# Design review: a minibinder for a glutaredoxin domain-containing protein

The target was a glutaredoxin domain-containing protein.

Target sequence: MNAVIYSNGSQECERMASLLKSLGGEFHEYKLDQHFTKQQFQMEFGGDAHYPQCAIGNKHIGDLKETLKYLSDRGMLL

Starting binder sequence: NSGKKYLNRLMRLAKYLRKKMKGKRLKTAAKILEIVIEGFPSDEEAKKHLPKVESLIKKAIKEGSLEAIIKAMKYILAQ

Backbone model:
Amino acid sequence: MNAVIYSNGSQECERMASLLKSLGGEFHEYKLDQHFTKQQFQMEFGGDAHYPQCAIGNKHIGDLKETLKYLSDRGMLL
Amino acid sequence: NSGKKYLNRLMRLAKYLRKKMKGKRLKTAAKILEIVIEGFPSDEEAKKHLPKVESLIKKAIKEGSLEAIIKAMKYILAQ
């Protein structure tokens, strides 16, 4: 699994990283104010978007709940 | 932690589940269930679903099966 996390360092973001690590895939974590700005995040995901945001294989999946649902629906959550 | 009473109760039970599970696949499934439980938006949501979630985790402990763990995950994610 080739995943990207857009993170602001919250507990929710840490849970997303832990999820992807547990599944054994490679992922890259982009951090707010280190790799992107709040404005760039809002332009990409919308003004109402919350952290974290996940993309898998260049497909934007969503926040932690959306990512868990996506993986569960595809049988990837085990 | 005040404000995490029911979440902490579910987490203790889920950690016990992981301890009892045999093999890498079942332990990984139990670890993911912990992450799913941590995703409750509030202790009030954890409290609302406490009876059913505890029942599903206890069933998974008794059965020692991947299917039972997945059922618990799917219930929580559907809420």
């Amino acid at each position: 699994m080739n995943a990207v996390i857009y993170s602001n360092g919250s507990q929710e973001c840490e849970r997303m990283a832990s999820l992807l690590k547990s599944l054994g895939g490679e992922f890259h974590e982009y951090k707010l104010d280190q790799h992107f700005t709040k404005q760039q995040f809002q332009m990409e995901f919308g003004g109402d978007a919350h952290y974290p945001q996940c993309a898998i294989g260049n497909k934007h999946i969503g926040d932690l709940k959306e990512t868990l649902k996506y993986l569960s629906d595809r049988g990837m959550l085990l | 932690n005040s404000g995490k009473k029911y979440l902490n109760r579910l987490m203790r039970l889920a950690k016990y589940l992981r301890k009892k599970m045999k093999g890498k696949r079942l332990k990984t499934a139990a670890k993911i269930l912990e992450i799913v439980i941590e995703g409750f938006p509030s202790d009030e949501e954890a409290k609302k679903h406490l009876p059913k979630v505890e029942s599903l985790i206890k069933k998974a402990i008794k059965e020692g099966s991947l299917e039972a763990i997945i059922k618990a995950m799917k219930y929580i994610l559907a809420q």

Every structure and binding effect described here was predicted by computer, not measured.

## 1. Lys74Ile

After Lys74Ile, the binder showed a large loss in predicted affinity relative to the starting design, which remained the running best. Lys74, on binder helix 4, had only grazed target Ser72, yet with isoleucine the binder could not be placed reliably. So faint a contact did not explain so large a loss.

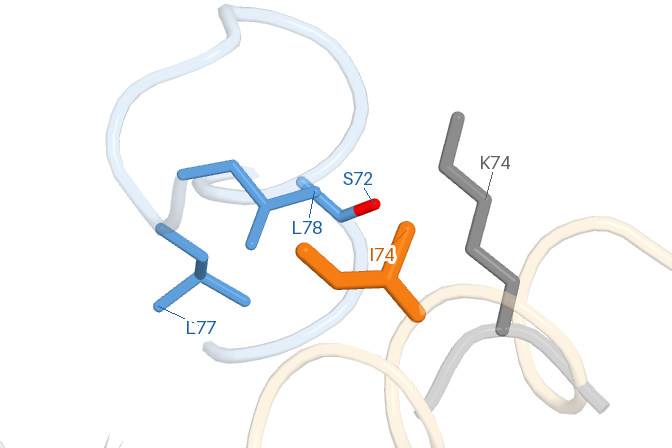
Lys74Ile, with the old side chain in gray, the new one in orange, and target Ser72, Leu77 and Leu78 in blue. Dashes in these pictures mark polar contacts in a single prediction; the text goes by what most predictions agree on, which may be fewer bonds.

## 2. Lys31Tyr

In the Lys31Tyr variant, modelled binding was about as strong as in the running best. The lysine, on binder helix 2, had brushed target Ser18 and Ser22, while the tyrosine rested against Ser18. A ring laid on a small polar residue apparently added little, and the change was not kept.

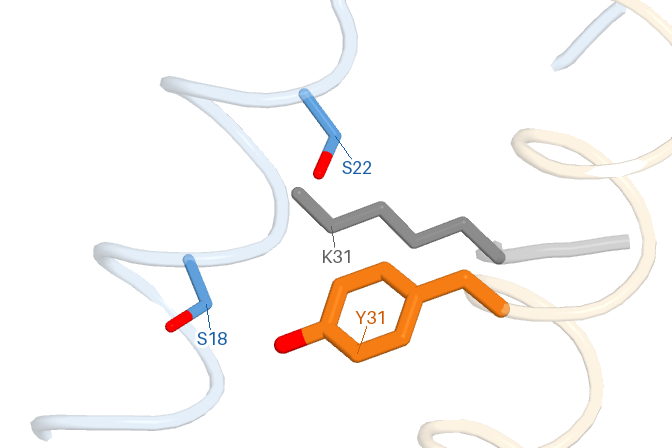
Lys31Tyr beside target Ser18 and Ser22.

## 3. Leu77Trp

The Leu77Trp change seemed to hurt predicted binding badly. Binder Leu77, on helix 4, had packed against target Leu68, and tryptophan left no dependable model of the complex. Its double ring was probably too bulky for the space, and the candidate was dropped.

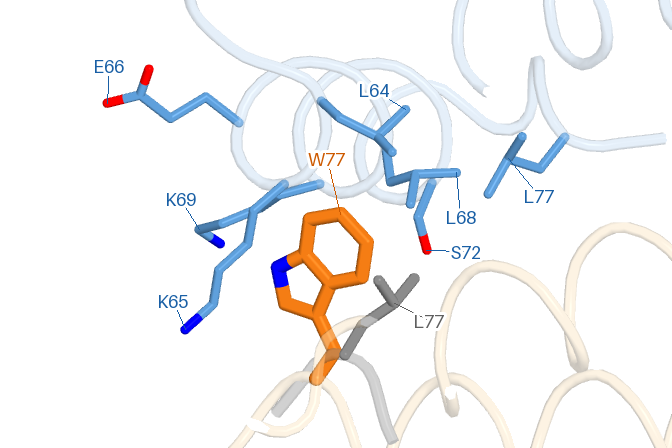
Binder Leu77Trp among target residues including Leu64, Lys65, Leu68, Lys69 and Ser72.

## 4. Lys4Tyr

The Lys4Tyr variant showed essentially unchanged predicted binding. Neither side chain at this binder loop position made a lasting contact with the target, which likely explained the indifference. The lysine stayed.

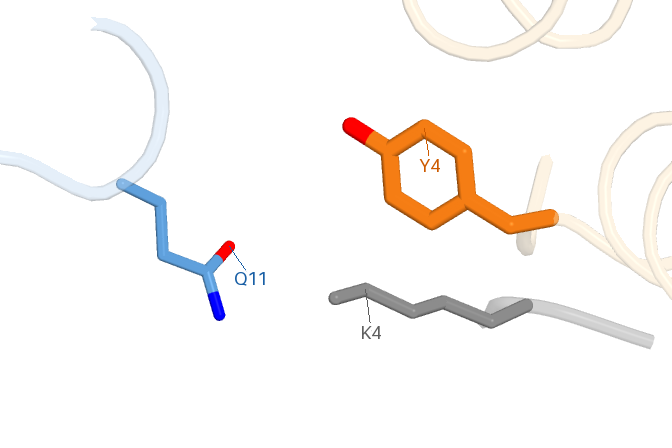
Lys4Tyr shown with target Gln11.

## 5. Leu77Phe

When Leu77Phe was tried, binding to the target dropped, per the model. The binder leucine's contact with target Leu68 gave way to an uncertain placement, and the change was discarded. Phenylalanine is also hydrophobic, so the trouble plausibly lay in the size or flat shape of its ring.

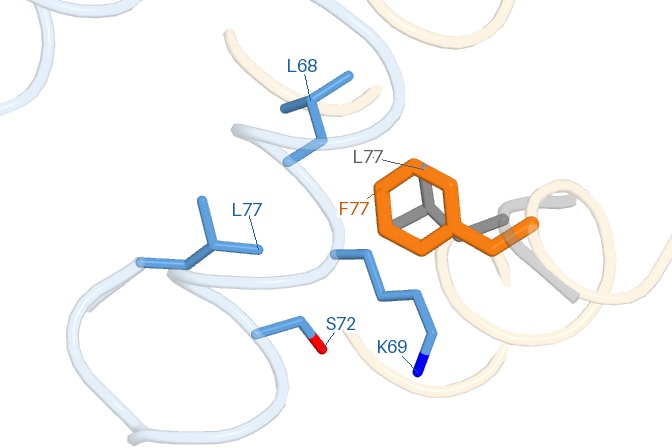
Binder Leu77Phe with target Leu68, Lys69, Ser72 and Leu77.

## 6. Ala29Ile

After Ala29Ile, the binder lost predicted affinity relative to the running best. Ala29, on helix 2, had lightly touched target Leu78; the isoleucine skimmed target Ser22 instead, and the binder shifted.

Binder Ile32 traded target Leu77 for Leu68, and binder Ile35 lost target Ser18 and Leu19. Binder Thr28 picked up target Ser18, while binder Lys31 came near the similarly charged target Arg15. The larger side chain seemed to have pushed the helix into a poorer fit, and alanine was retained.

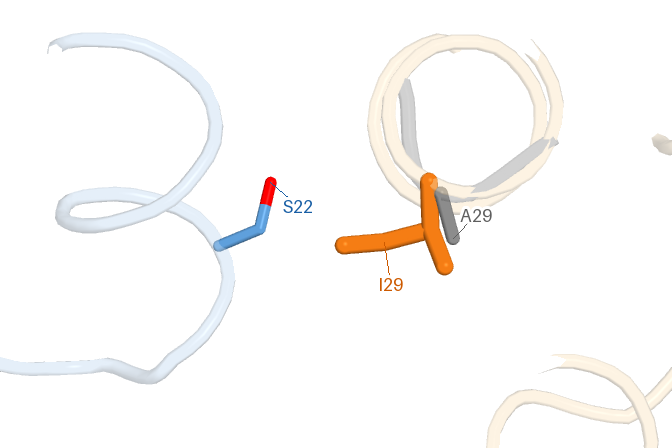
Ala29Ile near target Ser22, with the old binder laid onto the new pose.

## 7. Val36Trp

In the Val36Trp variant, computed binding was far weaker than in the running best. Val36, on binder helix 2, had sat against target Leu68, but no convincing arrangement emerged with tryptophan. A site suited to compact valine probably lacked room for it, and the change was set aside.

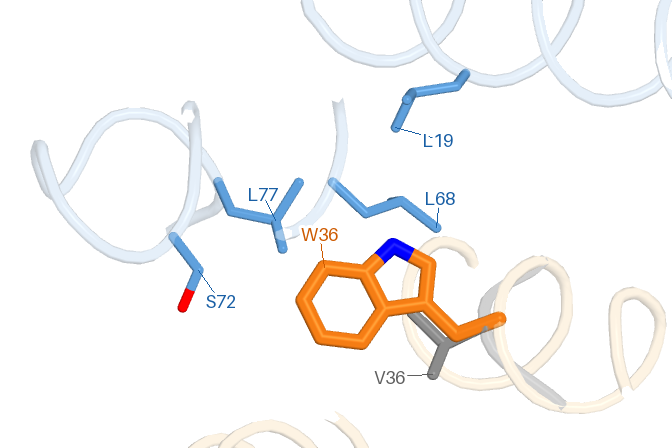
Val36Trp laid onto the earlier design's pose, with target Leu19, Leu68, Ser72 and Leu77.

## 8. Ile32Thr

The Ile32Thr change appeared to hurt severely in the prediction. From binder helix 2, Ile32 had nestled among target Leu19, Leu23 and Leu77; with threonine, the binder's position became uncertain. A smaller side chain bearing a hydroxyl would likely cover this oily patch poorly. Isoleucine stayed.

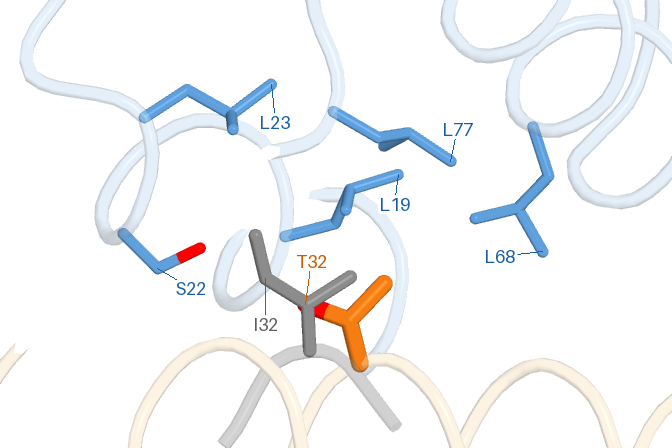
Ile32Thr facing target Leu19, Ser22, Leu23, Leu68 and Leu77.

## 9. Ile32Tyr

The Ile32Tyr variant showed poorer predicted binding and was not kept. Where isoleucine had met the cluster of target leucines, tyrosine gave no well-defined complex. The loss was milder than with threonine, perhaps because the ring preserved more nonpolar surface, though no reliable contacts could confirm that.

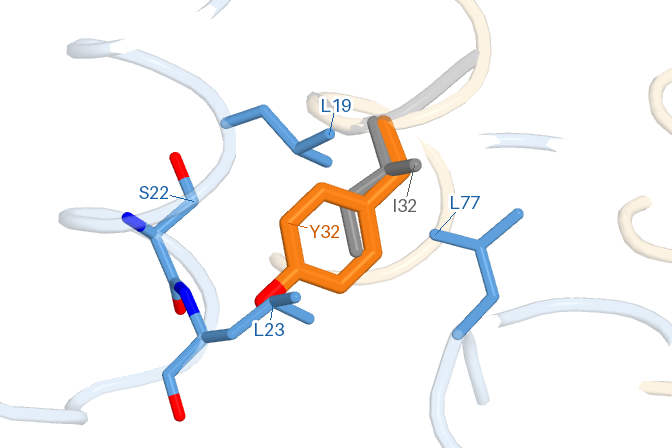
Ile32Tyr laid onto the earlier design's pose, with target Leu19, Ser22, Leu23 and Leu77.

## 10. Glu38Gln

With Glu38Gln, binding to the target rose, per the model, and this candidate became the running best. Both side chains, on binder helix 2, lay against target Arg15, so the contacts did not explain the gain. Glutamate might look the natural partner for arginine, but a neutral amide can also accept hydrogen bonds and may have been easier to strip of water.

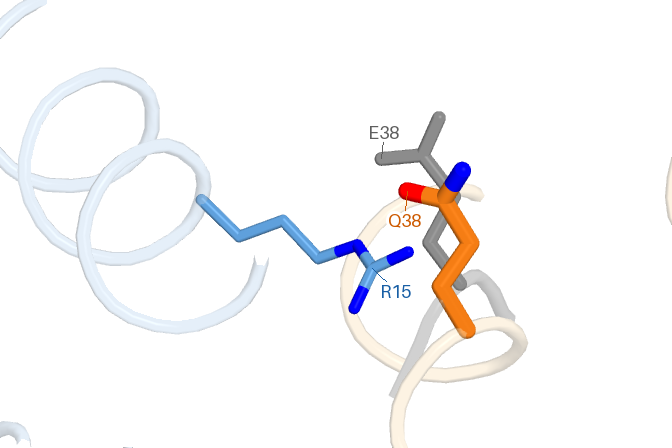
Glu38Gln next to target Arg15.

## 11. Val36Phe

After Val36Phe, predicted affinity fell far below that of the running best. Binder Val36 had leaned on target Leu68, whereas the phenylalanine variant found no trustworthy placement. Together with the tryptophan result, this suggested a space too tight for aromatic rings, and valine remained.

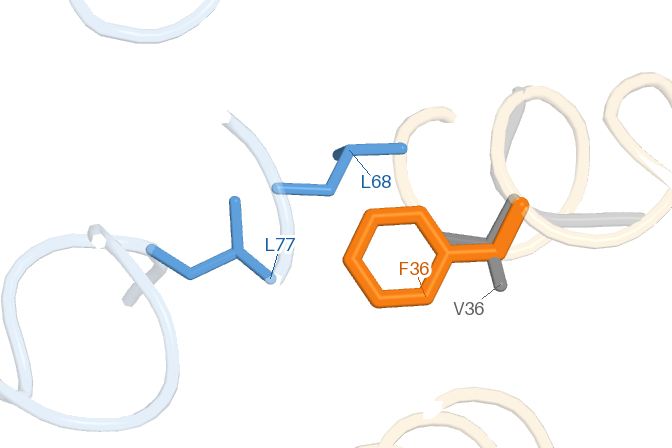
Val36Phe laid onto the earlier design's pose, with target Leu68 and Leu77.

## 12. Leu77Tyr

In the Leu77Tyr variant, modelled binding was weaker than in the running best. The tyrosine kept the packing against target Leu68 and added a backbone hydrogen bond with target Lys65 and a hydrogen bond to target Ser72. Binder Ile35 also reached target Arg15. These additions did not account for the loss; fitting the ring may have cost more than they returned. The change was dropped.

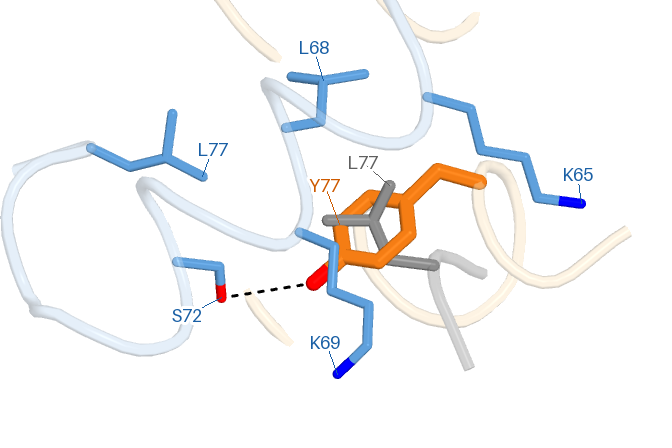
Binder Leu77Tyr with target Lys65, Leu68, Lys69, Ser72 and Leu77.

## 13. Ala29Met

The Ala29Met change seemed to do great harm to predicted binding. In the running best, binder Ala29 rested on target Leu78, while methionine met target Leu77 instead. As with isoleucine, extra bulk may have kept helix 2 from seating closely, and alanine again stayed.

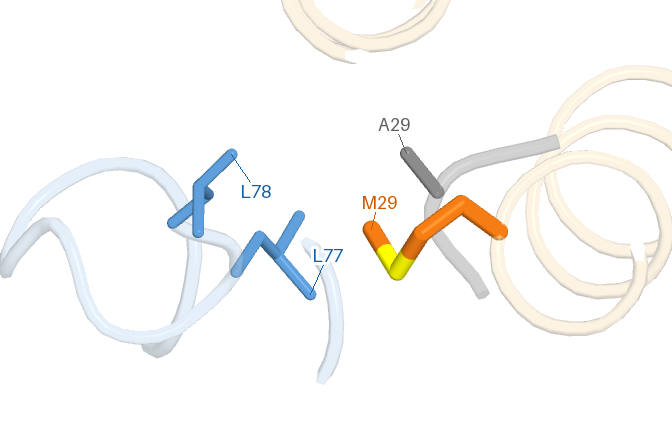
Ala29Met beside target Leu77 and Leu78.

## 14. Leu77Ile

The Leu77Ile variant showed better predicted binding and became the running best, carrying Glu38Gln with it. Isoleucine held the binder's contact with target Leu68 and extended it to Lys69 and Ser72. Branching nearer the backbone apparently matched this target helix better, without the bulk of the aromatic replacements.

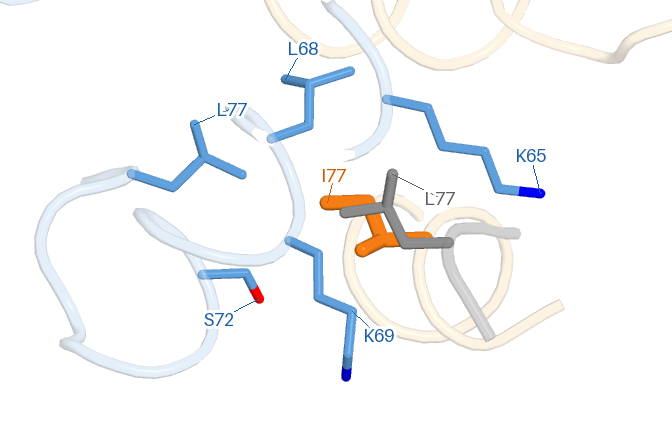
Binder Leu77Ile with target Lys65, Leu68, Lys69, Ser72 and Leu77.

## 15. Met73His

When Met73His was tried, binding held roughly steady, per the model. Met73, on binder helix 4, made only glancing contact with target Leu77 and Leu78 in the running best. Histidine grazed just the former, while binder Thr28 settled against the latter, possibly compensating. The change was not carried forward.

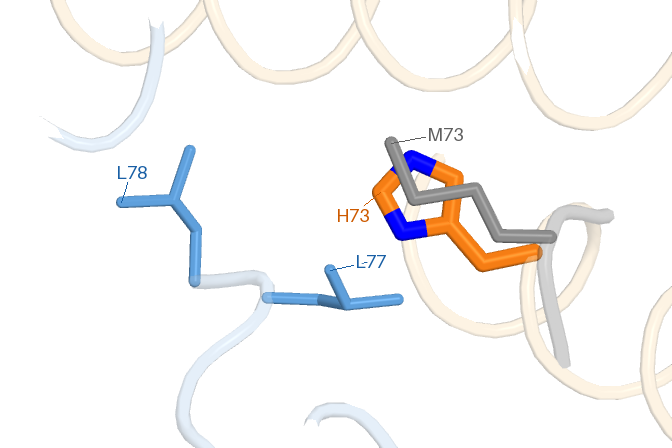
Met73His near target Leu77 and Leu78.

## 16. Lys31Glu

After Lys31Glu, the binder showed a loss in computed affinity relative to the running best. Lysine had skimmed target Ser18 and Ser22, and glutamate kept only the faint touch on Ser22. That small difference hardly explained the loss, but since neutral tyrosine had been tolerated, the negative charge was a plausible cause. Lysine was retained.

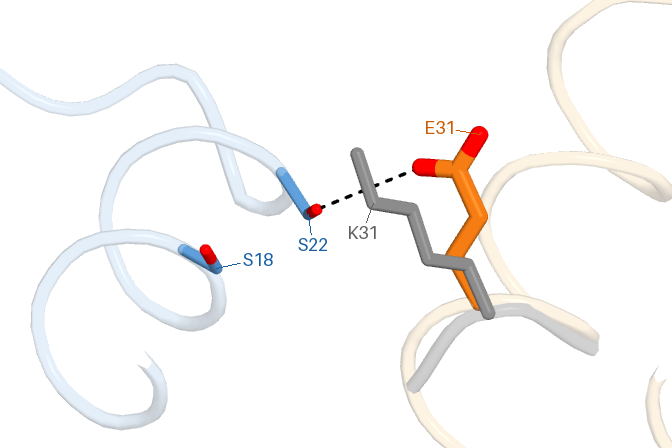
Lys31Glu beside target Ser18 and Ser22.

## 17. Lys31Ser

In the Lys31Ser variant, predicted binding was about as strong as in the running best, which stood. Serine gave up the light contacts with target Ser18 and Ser22 and formed no stable replacement. Neither those contacts nor the positive charge therefore seemed necessary.

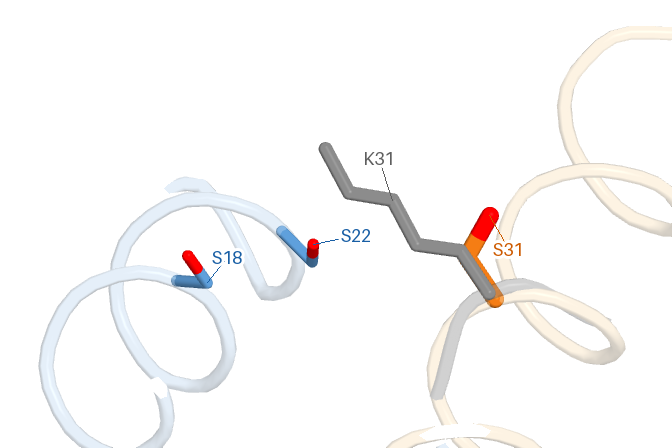
Lys31Ser shown with target Ser18 and Ser22.

## 18. Gly39Thr

The Gly39Thr change seemed to help predicted binding greatly and was kept. Gly39, on binder helix 2, had made no persistent contact, whereas threonine packed against target Leu64. It probably filled an empty space, and replacing flexible glycine may also have steadied the helix.

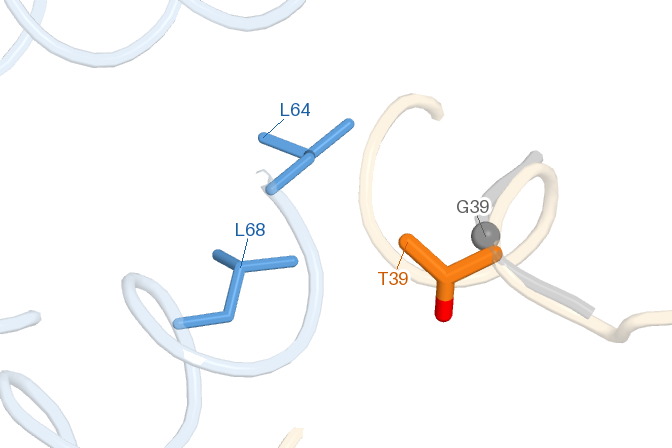
Gly39Thr with target Leu64 and Leu68.

## The final design

The best design overall was Glu38Gln + Gly39Thr + Leu77Ile. It was predicted to bind far better than the start, with a confidently modelled interface.

Final binder sequence: NSGKKYLNRLMRLAKYLRKKMKGKRLKTAAKILEIVIQTFPSDEEAKKHLPKVESLIKKAIKEGSLEAIIKAMKYIIAQ

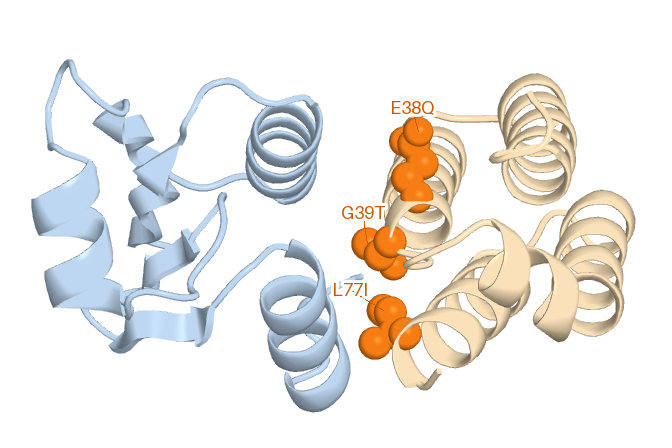
The whole final complex, with the target in pale blue, the binder in pale orange and the side chains that differ from the start as orange spheres.

## What this target wants from a binder

The predictions favored compact, branched side chains against the target's leucine-rich surface. On binder helix 2, Ile32 covered target Leu19, Ser22, Leu23, Leu77 and Leu78, Ile35 met target Ser18, Leu19 and Leu64, and Val36 sat on target Leu68. On binder helix 4, Ile77 engaged target Leu68 and Lys69, Ile70 met target Leu78, and Met73, where histidine was tolerated, met target Leu77.

Neutral polar residues completed the modelled interface. Binder Gln38 hydrogen-bonded to target Arg15, binder Thr28 rested on target Ser22, and binder Thr39, the largest predicted gain, reached target Leu64. Binder positions 28, 35 and 70 were never varied, so their importance rested on contacts alone.

The predictions disfavored aromatic rings at binder positions 32, 36 and 77, even when one added hydrogen bonds. They also went against threonine at 32, bulkier replacements for Ala29, glutamate at 31 or 38, and isoleucine in place of Lys74. Overall, they favored adding a modest side chain where there had been none and preserving size where the packing was already close.